The target is Hcp, the needle protein of the bacterial type VI secretion system.

Target sequence: MAAPRTAQLKVDGCEDREVTYVQYQFNQQIDVEGQPTGTTRGGVINLKVKSTDAGNTDLLEWTCDSYGSKNGTITWPNKLGGIMKTLSFIDAYCVSYEEVYDDTNTDRMYESITITCRQLTVTGKGSVEYDNHWAL

Starting minibinder sequence: SEVYEFDSPEDAYDAVRRVAARYGLELVLERRPGESDQAFSRRLFRRFGGLHRDLEQRNGLDPFINLRSRFDSATRRSRYTLHFRARPS

The two are predicted to dock like this:
Amino acid sequence: MAAPRTAQLKVDGCEDREVTYVQYQFNQQIDVEGQPTGTTRGGVINLKVKSTDAGNTDLLEWTCDSYGSKNGTITWPNKLGGIMKTLSFIDAYCVSYEEVYDDTNTDRMYESITITCRQLTVTGKGSVEYDNHWAL
Amino acid sequence: SEVYEFDSPEDAYDAVRRVAARYGLELVLERRPGESDQAFSRRLFRRFGGLHRDLEQRNGLDPFINLRSRFDSATRRSRYTLHFRARPS
């Protein structure tokens, strides 16, 4: 049996989703000489997930709940069926939701979301933790 | 190609229905009691595969149909964009 070749999104209280696109980044402001000024910004993740046949509404419901933070992970498989890399997010809010229907010969429906989180951990061979230090 | 924008799933349905009717195809979809905007929108989205096949097979067209539904958290409502194009095959 071949292991999945795509990333998997797991969010507490939501159905697991197949991820086809992930973008996240960390940035620092720099001064006029090009040196960092000390504040790293991060914790925003942009995702596209394949829609399910069941008509799952979990991610939109999460977006509609302004006070509903959730924890979760995005896990990439390696070539051997293990885990190459994991993004773990803590106290995350879904702040943007879009649903797209592409009318090709195969039904292609996907959901695009943006999440922002207090804590983001990237784990591969090593591990890096970023925390936005939100109140509460 | 034609581009339409709407503030409700019913208006998006009406636009798709009018497109289908242009080519002699009937699309009937009614909101169920208590059905949310998202649930209704998803039922509309699911009808696009059939509409594509009908335009292609029954009407001899090369269709392109794309509907986007973007949730606006400030208004707590979705905005809909329909892109449509059909050319003879």
């Amino acid at each position: 049996m071949a292991a999945p070749r795509t990333a998997q999104l797991k969010v507490d209280g939501c159905e697991d989703r197949e991820v086809t696109y992930v973008q996240y980044q960390f940035n620092q402001q720099i001064d006029v000489e090009g040196q960092p000024t000390g504040t790293t910004r991060g914790g925003v993740i942009n995702l596209k997930v394949k829609s399910t046949d069941a008509g799952n509404t979990d991610l939109l419901e999460w977006t509609c709940d302004s006070y509903g933070s959730k924890n979760g992970t995005i896990t990439w498989p390696n070539k051997l069926g293990g885990i190459m890399k994991t993004l773990s997010f803590i106290d995350a809010y879904c702040v943007s939701y879009e649903e797209v229907y592409d009318d090709t010969n195969t039904d292609r429906m996907y959901e695009s979301i943006t999440i922002t989180c207090r804590q983001l951990t990237v784990t591969g061979k090593g591990s890096v933790e970023y925390d936005n230090h939100w109140a509460l | 190609s034609e581009v339409y924008e709407f503030d409700s799933p019913e208006d998006a349905y009406d636009a798709v229905r009018r497109v289908a009717a242009r080519y002699g195809l009937e699309l009937v979809l009614e909101r169920r009691p208590g059905e949310s905007d998202q649930a209704f929108s998803r039922r509309l989205f699911r009808r696009f595969g059939g509409l594509h096949r009908d335009l292609e097979q029954r009407n001899g067209l090369d269709p392109f149909i794309n509907l986007r539904s973007r949730f606006d958290s400030a208004t707590r409502r979705s905005r809909y964009t329909l892109h449509f194009r059909a050319r003879p095959s």

All structures and binding outcomes described here are computed predictions, and none has been measured in an assay.

## Trial 1: Ser73Arg

What Ser73Arg produces is tighter predicted binding. Serine, in a binder loop, has no steady contact with the target. Arginine lies against Hcp Thr63 and Val95 and hydrogen-bonds to the backbone of Cys94, so its longer reach may be what helps. Binder Phe45 also gains contact with Hcp Val100. This variant becomes the current lead.

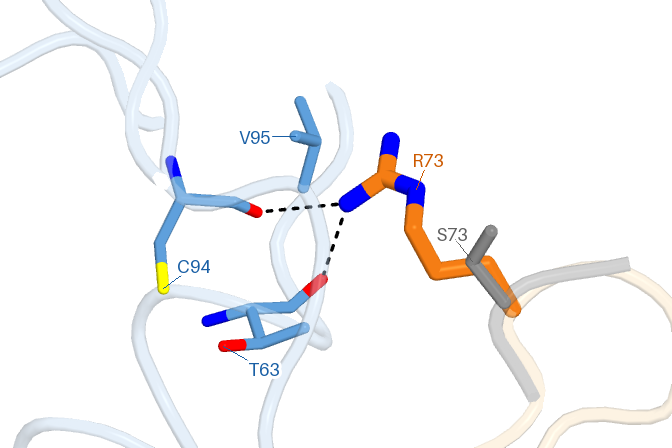
Ser73Arg beside Hcp Thr63, Cys94 and Val95, with the old side chain in gray, the new one in orange and target residues in blue. In every panel, a dashed line is a polar contact in that particular model; the text counts only contacts that most of the models share.

## Trial 2: Leu67Lys

The binder bearing Leu67Lys is predicted to fall far short of the current lead. Leu67, in the binder's second strand, pairs backbone to backbone with Hcp Tyr101, whereas the lysine variant cannot be placed reliably on the target. Lysine has the same backbone groups, so the likely trouble is a charge poorly accommodated beside the paired strands. Leucine stays.

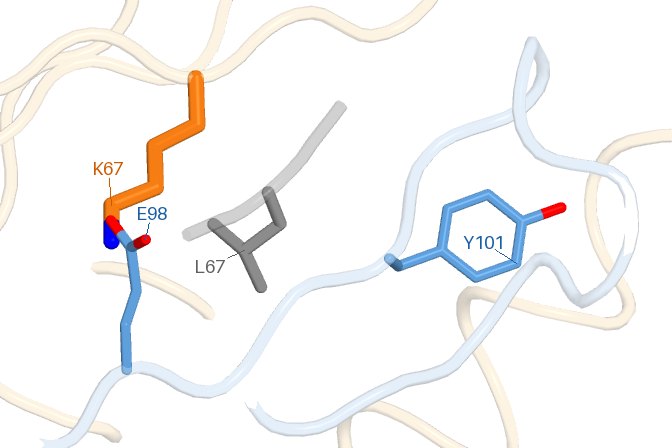
Leu67Lys laid onto the earlier design's pose, near Hcp Glu98 and Tyr101.

## Trial 3: Phe48Leu

Against the target, Phe48Leu makes for a far better binder in the predictions. Phenylalanine, in the binder's second helix, rests against Hcp Tyr101 and has a backbone hydrogen bond to it. Leucine keeps only the packing. Elsewhere, binder Gln38 gains a hydrogen bond to Hcp Glu99, and binder Arg42 stops packing against Hcp Gly55.

These contacts hardly explain so large a gain, though a smaller aliphatic side chain may fit better against the tyrosine ring. Leu48 joins Arg73 in the current lead.

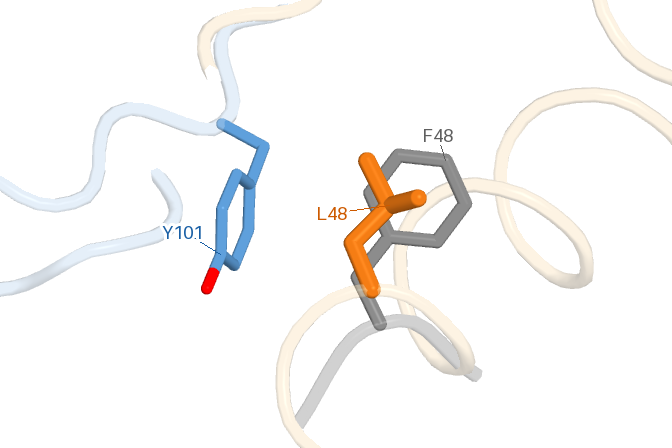
Phe48Leu beside Hcp Tyr101.

## Trial 4: Phe64Tyr/Arg73Ala

The computed ranking places Phe64Tyr/Arg73Ala about level with the current lead. In the binder's second strand, Phe64 touches Hcp Thr104; tyrosine extends that contact to Asp102 and Asp103 and hydrogen-bonds to Asp102. Alanine meanwhile gives up arginine's packing and backbone hydrogen bond at Hcp Thr63. A gain may offset a loss, or both may matter little. Neither replacement is kept.

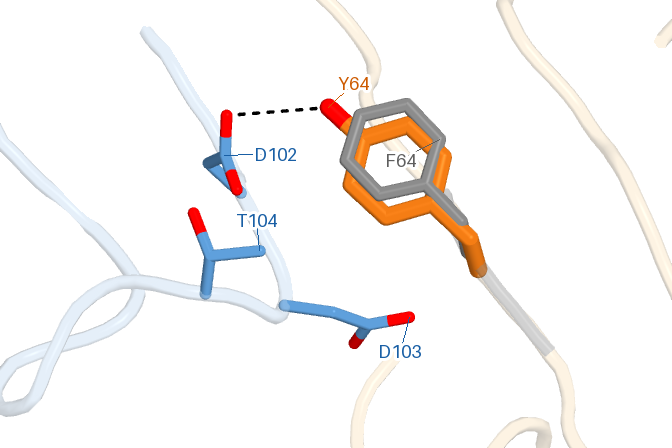
Phe64Tyr with Hcp Asp102, Asp103 and Thr104.

## Trial 5: Ile65Arg/Phe71Trp

What Ile65Arg/Phe71Trp yields is weaker predicted binding. Both positions, in the binder's second strand, retain their backbone pairing. Arginine trades isoleucine's packing against Hcp Tyr101 for Thr104, while tryptophan still meets Hcp Leu60, Thr63 and Cys64 but no longer packs against Tyr97.

Binder Gln38 also loses its hydrogen bonds to Hcp Tyr97 and Glu99, and binder Arg42 approaches the like charge of Hcp Arg17. The cost cannot be assigned to either replacement, and both are dropped.

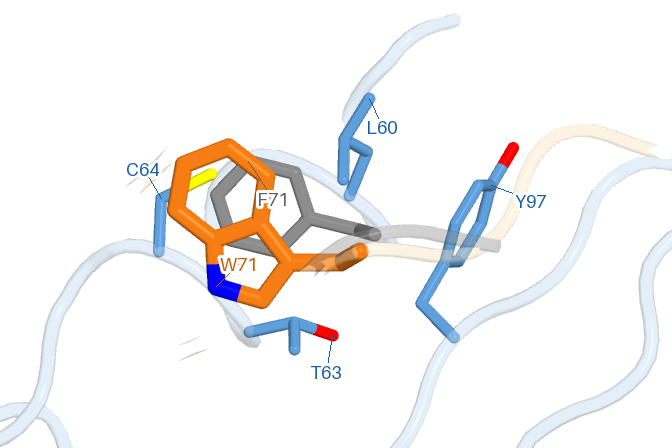
Phe71Trp among Hcp Leu60, Thr63, Cys64 and Tyr97.

## Trial 6: Phe71Asp/Arg73Leu

The binder bearing Phe71Asp/Arg73Leu is predicted to underperform the current lead by a wide margin. Binder Phe71 normally covers Hcp Leu60, Thr63, Cys64 and Tyr97, with binder Arg73 bonding to the Thr63 backbone. The variant has no dependable bound structure. A carboxylate is probably costly to bury on this largely nonpolar patch, although the leucine may contribute. The current lead stands.

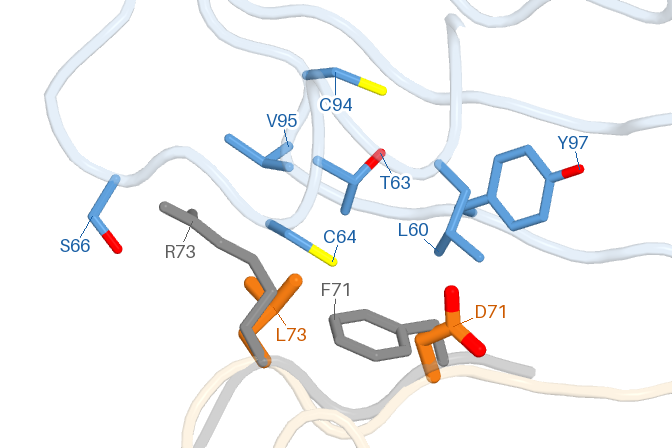
Phe71Asp/Arg73Leu overlaid on the earlier design's pose, with Hcp residues including Leu60, Thr63, Cys64 and Tyr97.

## Trial 7: Phe64His

Against Hcp, Phe64His makes for an essentially unchanged binder, as modelled. Histidine preserves phenylalanine's contact with Hcp Thr104 and adds a hydrogen bond to Asp103. However, binder Gln38 loses its bond to Hcp Glu99, and binder Arg46 leaves Hcp Met109. A new hydrogen bond competes with water and need not bring a net gain. The replacement is not adopted here.

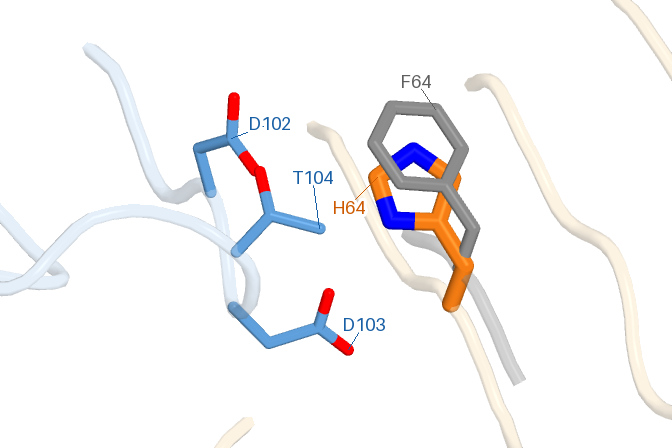
Phe64His near Hcp Asp102, Asp103 and Thr104.

## Trial 8: Ser69Pro

The prediction for Ser69Pro puts it far below the current lead. Ser69, in the binder's second strand, pairs with the backbone of Hcp Glu99; with proline, no convincing complex emerges. Proline lacks an amide hydrogen and restricts backbone geometry, so it probably disrupts the pairing between the strands. Serine is retained.

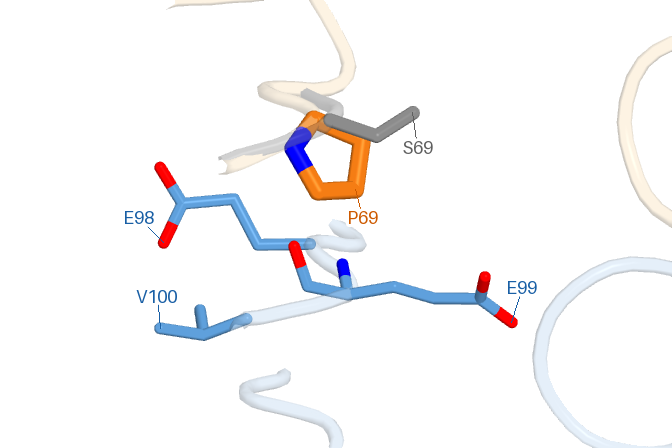
Ser69Pro placed on the earlier design's pose, opposite Hcp Glu98, Glu99 and Val100.

## Trial 9: Gln38Asp/Asn66Asp

What Gln38Asp/Asn66Asp produces is much weaker computed binding. From the binder's second helix, Gln38 touches Hcp Thr57 and Leu60 and hydrogen-bonds to Tyr97 and Glu99. From its second strand, Asn66 bonds to Hcp Asp102. The variant's position on the target is uncertain. Both replacements put negative charge where a neutral amide faces an acidic residue, so repulsion is plausible at either site. Neither goes forward.

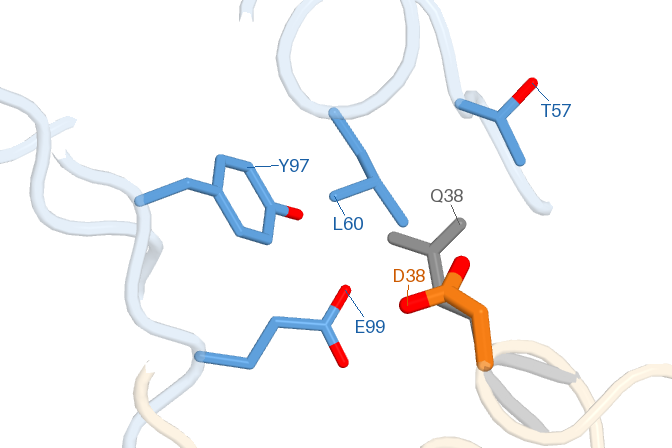
Gln38Asp superposed on the earlier design's pose, with Hcp Thr57, Leu60, Tyr97 and Glu99.

## Trial 10: Arg73Lys

The binder bearing Arg73Lys is expected to perform much like the current lead. Lysine reproduces arginine's contacts, lying against Hcp Thr63 and hydrogen-bonding to its backbone. Both side chains are long, positively charged donors, which suggests that this loop has no special need for arginine's guanidinium group. With no clear gain, Arg73 remains.

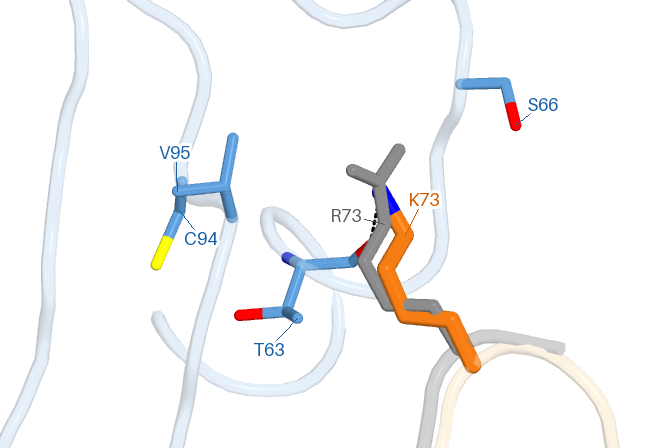
Arg73Lys near Hcp Thr63, Ser66, Cys94 and Val95.

## Trial 11: Phe45Met/Arg73Pro

Against the target, Phe45Met/Arg73Pro makes for a binder of about the same predicted strength. In the binder's second helix, methionine covers the same Hcp residues as phenylalanine: Glu99, Val100, Tyr101 and Met109. Proline only grazes Hcp Thr63 and loses arginine's hydrogen bond, while binder Arg76 loses its bond to the Hcp Cys64 backbone. Either these contacts are dispensable or methionine compensates for them. The current lead is unchanged.

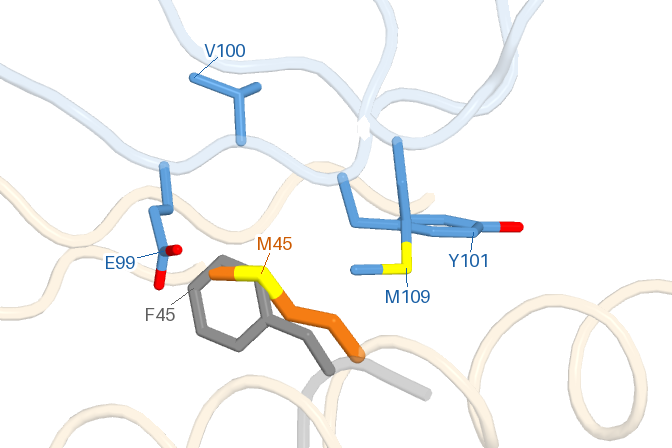
Phe45Met against Hcp Glu99, Val100, Tyr101 and Met109.

## Trial 12: Leu67Val/Arg70Tyr

The calculation ranks Leu67Val/Arg70Tyr below the current lead. Valine maintains the backbone pairing with Hcp Tyr101. Further along the binder strand, tyrosine still touches Hcp Glu98 but lacks arginine's hydrogen bond to Ser96, and binder Phe71 stops packing against Hcp Tyr97. Removing a positive charge beside a glutamate may hurt, but valine's effect cannot be separated from it. Both replacements are set aside.

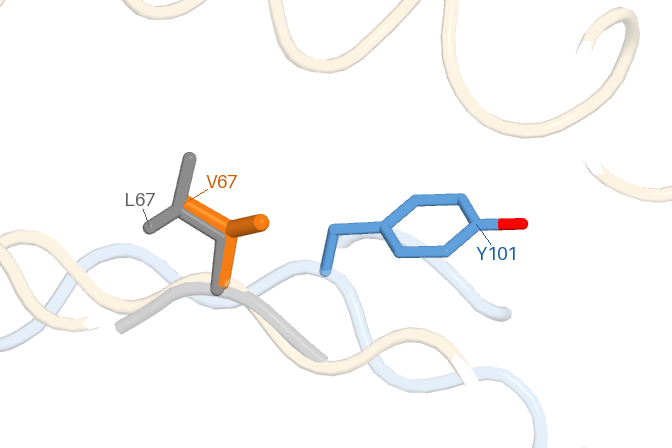
Leu67Val beside Hcp Tyr101.

## Trial 13: Ile65Arg/Phe71Asp

What Ile65Arg/Phe71Asp brings is a large drop in predicted binding. In the current lead, Ile65 rests against Hcp Tyr101 and Phe71 against the patch around Hcp Leu60. With both nonpolar side chains exchanged for charged ones, no reliable binding arrangement is found. Each replacement has appeared in another losing pair, which casts suspicion on both without isolating either. Neither is kept.

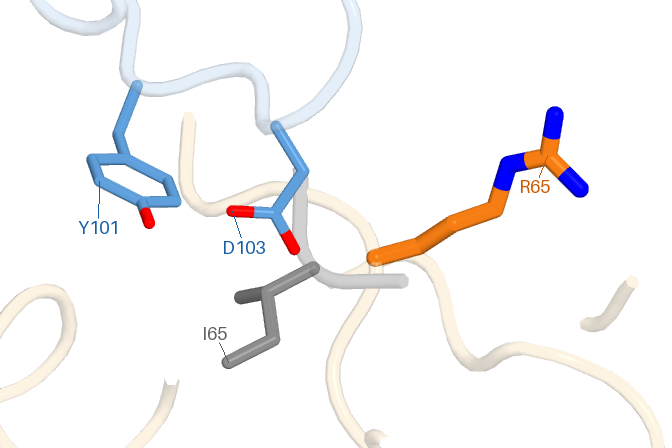
Ile65Arg laid onto the earlier design's pose, near Hcp Tyr101 and Asp103.

## Trial 14: Ala39Leu/Phe64His

The binder bearing Ala39Leu/Phe64His is predicted to outperform the current lead. Ala39, in the binder's second helix, makes no lasting target contact, whereas leucine reaches Gly55 and Thr57 in an Hcp loop. Histidine exchanges phenylalanine's contact with Hcp Thr104 for a hydrogen bond to Asp103, and the hydrogen bonds of binder Arg42 rearrange.

Because Phe64His alone makes little difference to this same design in trial 7, leucine's added packing is the likelier source of the gain, perhaps together with histidine. Both enter the current lead.

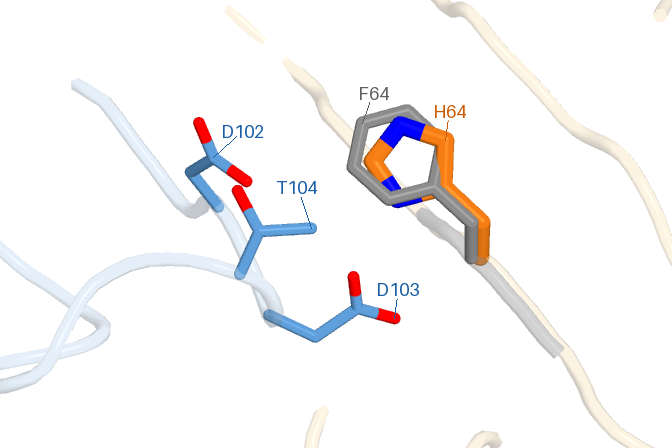
Phe64His alongside Hcp Asp102, Asp103 and Thr104.

## Trial 15: Leu48Phe/Arg73Lys

Against Hcp, Leu48Phe/Arg73Lys makes for a far worse binder in the model. Phenylalanine touches Hcp Tyr101 as leucine does, and lysine keeps the bond to Hcp Thr63 while losing Cys94 and Val95. Binder Gln38 loses contacts with Hcp Thr57 and Tyr97, and binder Leu39 leaves Hcp Gly55.

Since lysine alone is tolerated in trial 10 and Phe48Leu helps greatly in trial 3, the restored ring is the probable cause, possibly by shifting how the helix sits. Leu48 and Arg73 stay.

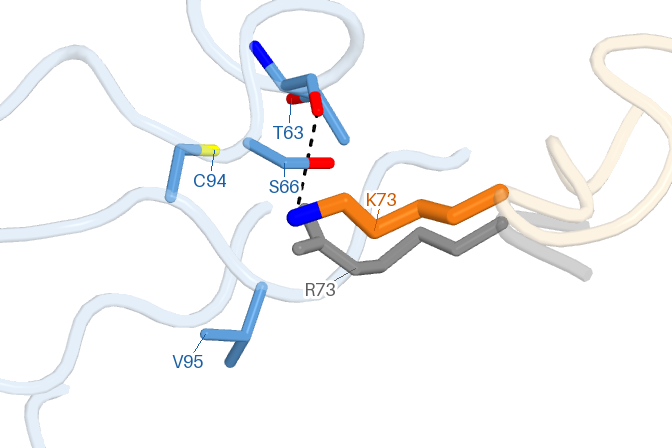
Arg73Lys with Hcp Thr63, Ser66, Cys94 and Val95.

## Trial 16: Arg68Phe/Arg76Asp

The computed ranking puts Arg68Phe/Arg76Asp far below the current lead. Binder Arg68 lies across Hcp Val100 and forms a salt bridge with Glu98, while Arg76, in the binder's third strand, hydrogen-bonds to the Hcp Cys64 backbone. The variant yields no trustworthy complex. Losing these interactions and making the binder more negative probably suits this acidic surface poorly, though each replacement's share is unknown. Both arginines remain.

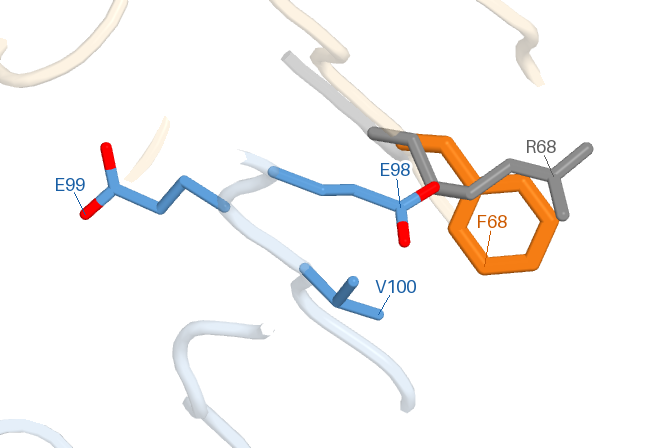
Arg68Phe overlaid on the earlier design's pose, by Hcp Glu98, Glu99 and Val100.

## Trial 17: Leu67Gly/Phe71Trp

What Leu67Gly/Phe71Trp produces is roughly unaltered predicted binding. Glycine preserves the backbone pairing with Hcp Tyr101, suggesting that leucine's side chain is not essential. Tryptophan keeps the contacts with Hcp Leu60, Thr63 and Cys64 and the backbone bond to Tyr97, though it loses the packing there. Its tolerance here hints that Ile65Arg is the greater burden in trial 5, although the backgrounds differ. The current lead is retained.

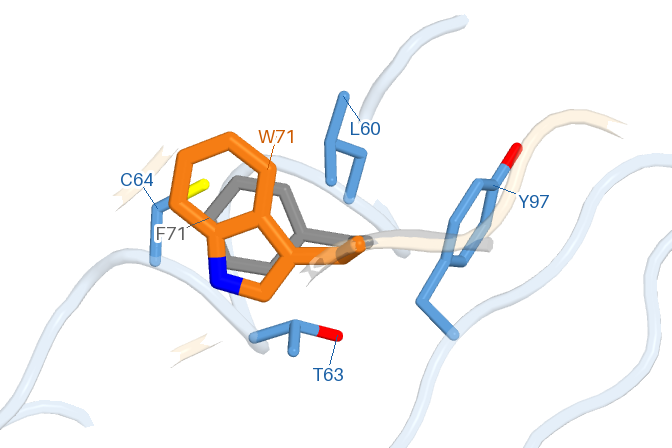
Phe71Trp beside Hcp Leu60, Thr63, Cys64 and Tyr97.

## Trial 18: Phe45Met/Arg53Asp

The binder bearing Phe45Met/Arg53Asp outperforms the current lead in the predictions. Methionine again matches phenylalanine's contacts with Hcp Glu99, Val100, Tyr101 and Met109. In the same binder helix, Arg53 has no steady target partner, and aspartate only brushes Hcp Arg108. Binder Arg42 and His64 gain packing against Hcp Glu99 and Thr104, respectively.

The charge reversal may suit Arg108, or flexible methionine may fit better, but neither replacement is tested alone. Both are carried forward.

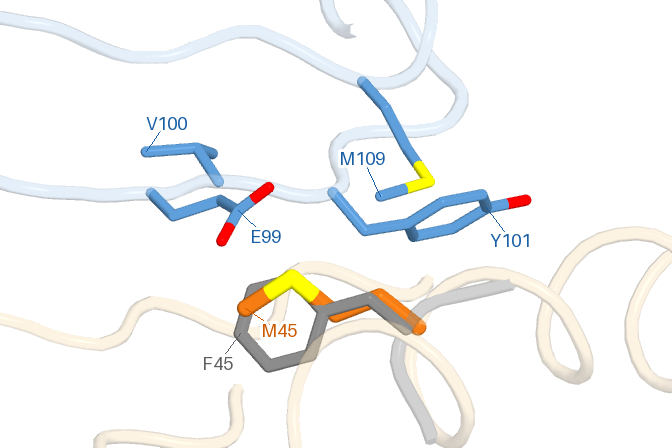
Phe45Met with Hcp Glu99, Val100, Tyr101 and Met109.

## Trial 19: Leu48Tyr/Ile65Thr

Against the target, Leu48Tyr/Ile65Thr makes for a much poorer predicted binder. Tyrosine still contacts Hcp Tyr101. Threonine keeps the backbone bonds to Hcp Asp103 but loses isoleucine's packing against Tyr101, and binder His52 loses contact with Hcp Arg108. An aromatic ring at binder position 48 again accompanies a large loss, although the smaller, polar threonine may share responsibility. Neither replacement is accepted.

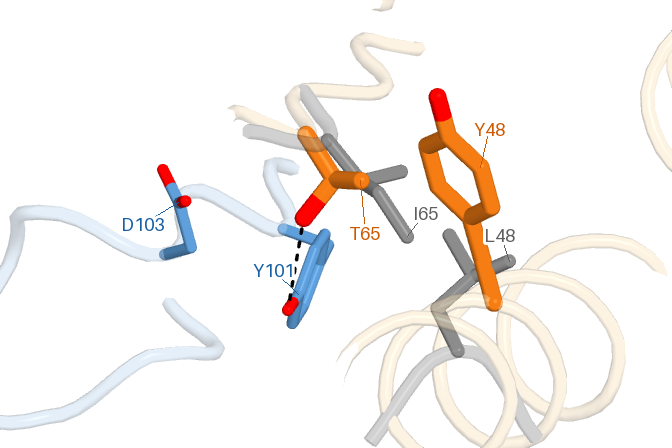
Leu48Tyr/Ile65Thr beside Hcp Tyr101 and Asp103.

## What Hcp wants from a binder

The best design overall comes from trial 18 and carries Ala39Leu/Phe45Met/Phe48Leu/Arg53Asp/Phe64His/Ser73Arg. It is predicted to bind far better than the starting design, and its interface is modelled with confidence.

Final sequence: SEVYEFDSPEDAYDAVRRVAARYGLELVLERRPGESDQLFSRRLMRRLGGLHDDLEQRNGLDPHINLRSRFDRATRRSRYTLHFRARPS

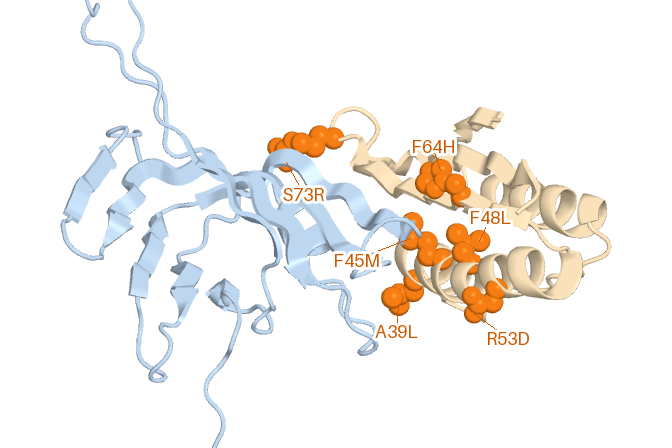
The final complex, with Hcp in pale blue, the binder in pale orange and side chains that differ from the start as orange spheres.

The predictions favor a binder strand whose positions 65, 67, 69 and 71 pair with the backbone of Hcp Asp103, Tyr101, Glu99 and Tyr97. Nonpolar side chains support both ends: isoleucine at 65, and an aromatic ring at 71 over Hcp Leu60, Thr63 and Cys64. Between them, binder Asn66 bonds to Hcp Asp102, and binder Arg68 and Arg70 complement Hcp Glu98.

On the binder helix, the clearest preference is leucine at 48, against Hcp Tyr101. Leucine at 39 probably adds useful packing, and methionine at 45 is favored together with aspartate at 53. Binder Gln38 and Arg42 provide polar partners for Hcp Glu99 and its neighbors. In the binder loop, arginine at 73 is preferred to serine, and lysine does about as well as arginine.

The predictions argue against proline at binder position 69, lysine at 67 and aromatic rings at 48. On the less certain evidence of paired replacements, they also discourage charge at 65 or 71, aspartate at 38, 66 or 76, and removal of the arginines that face Hcp Glu98.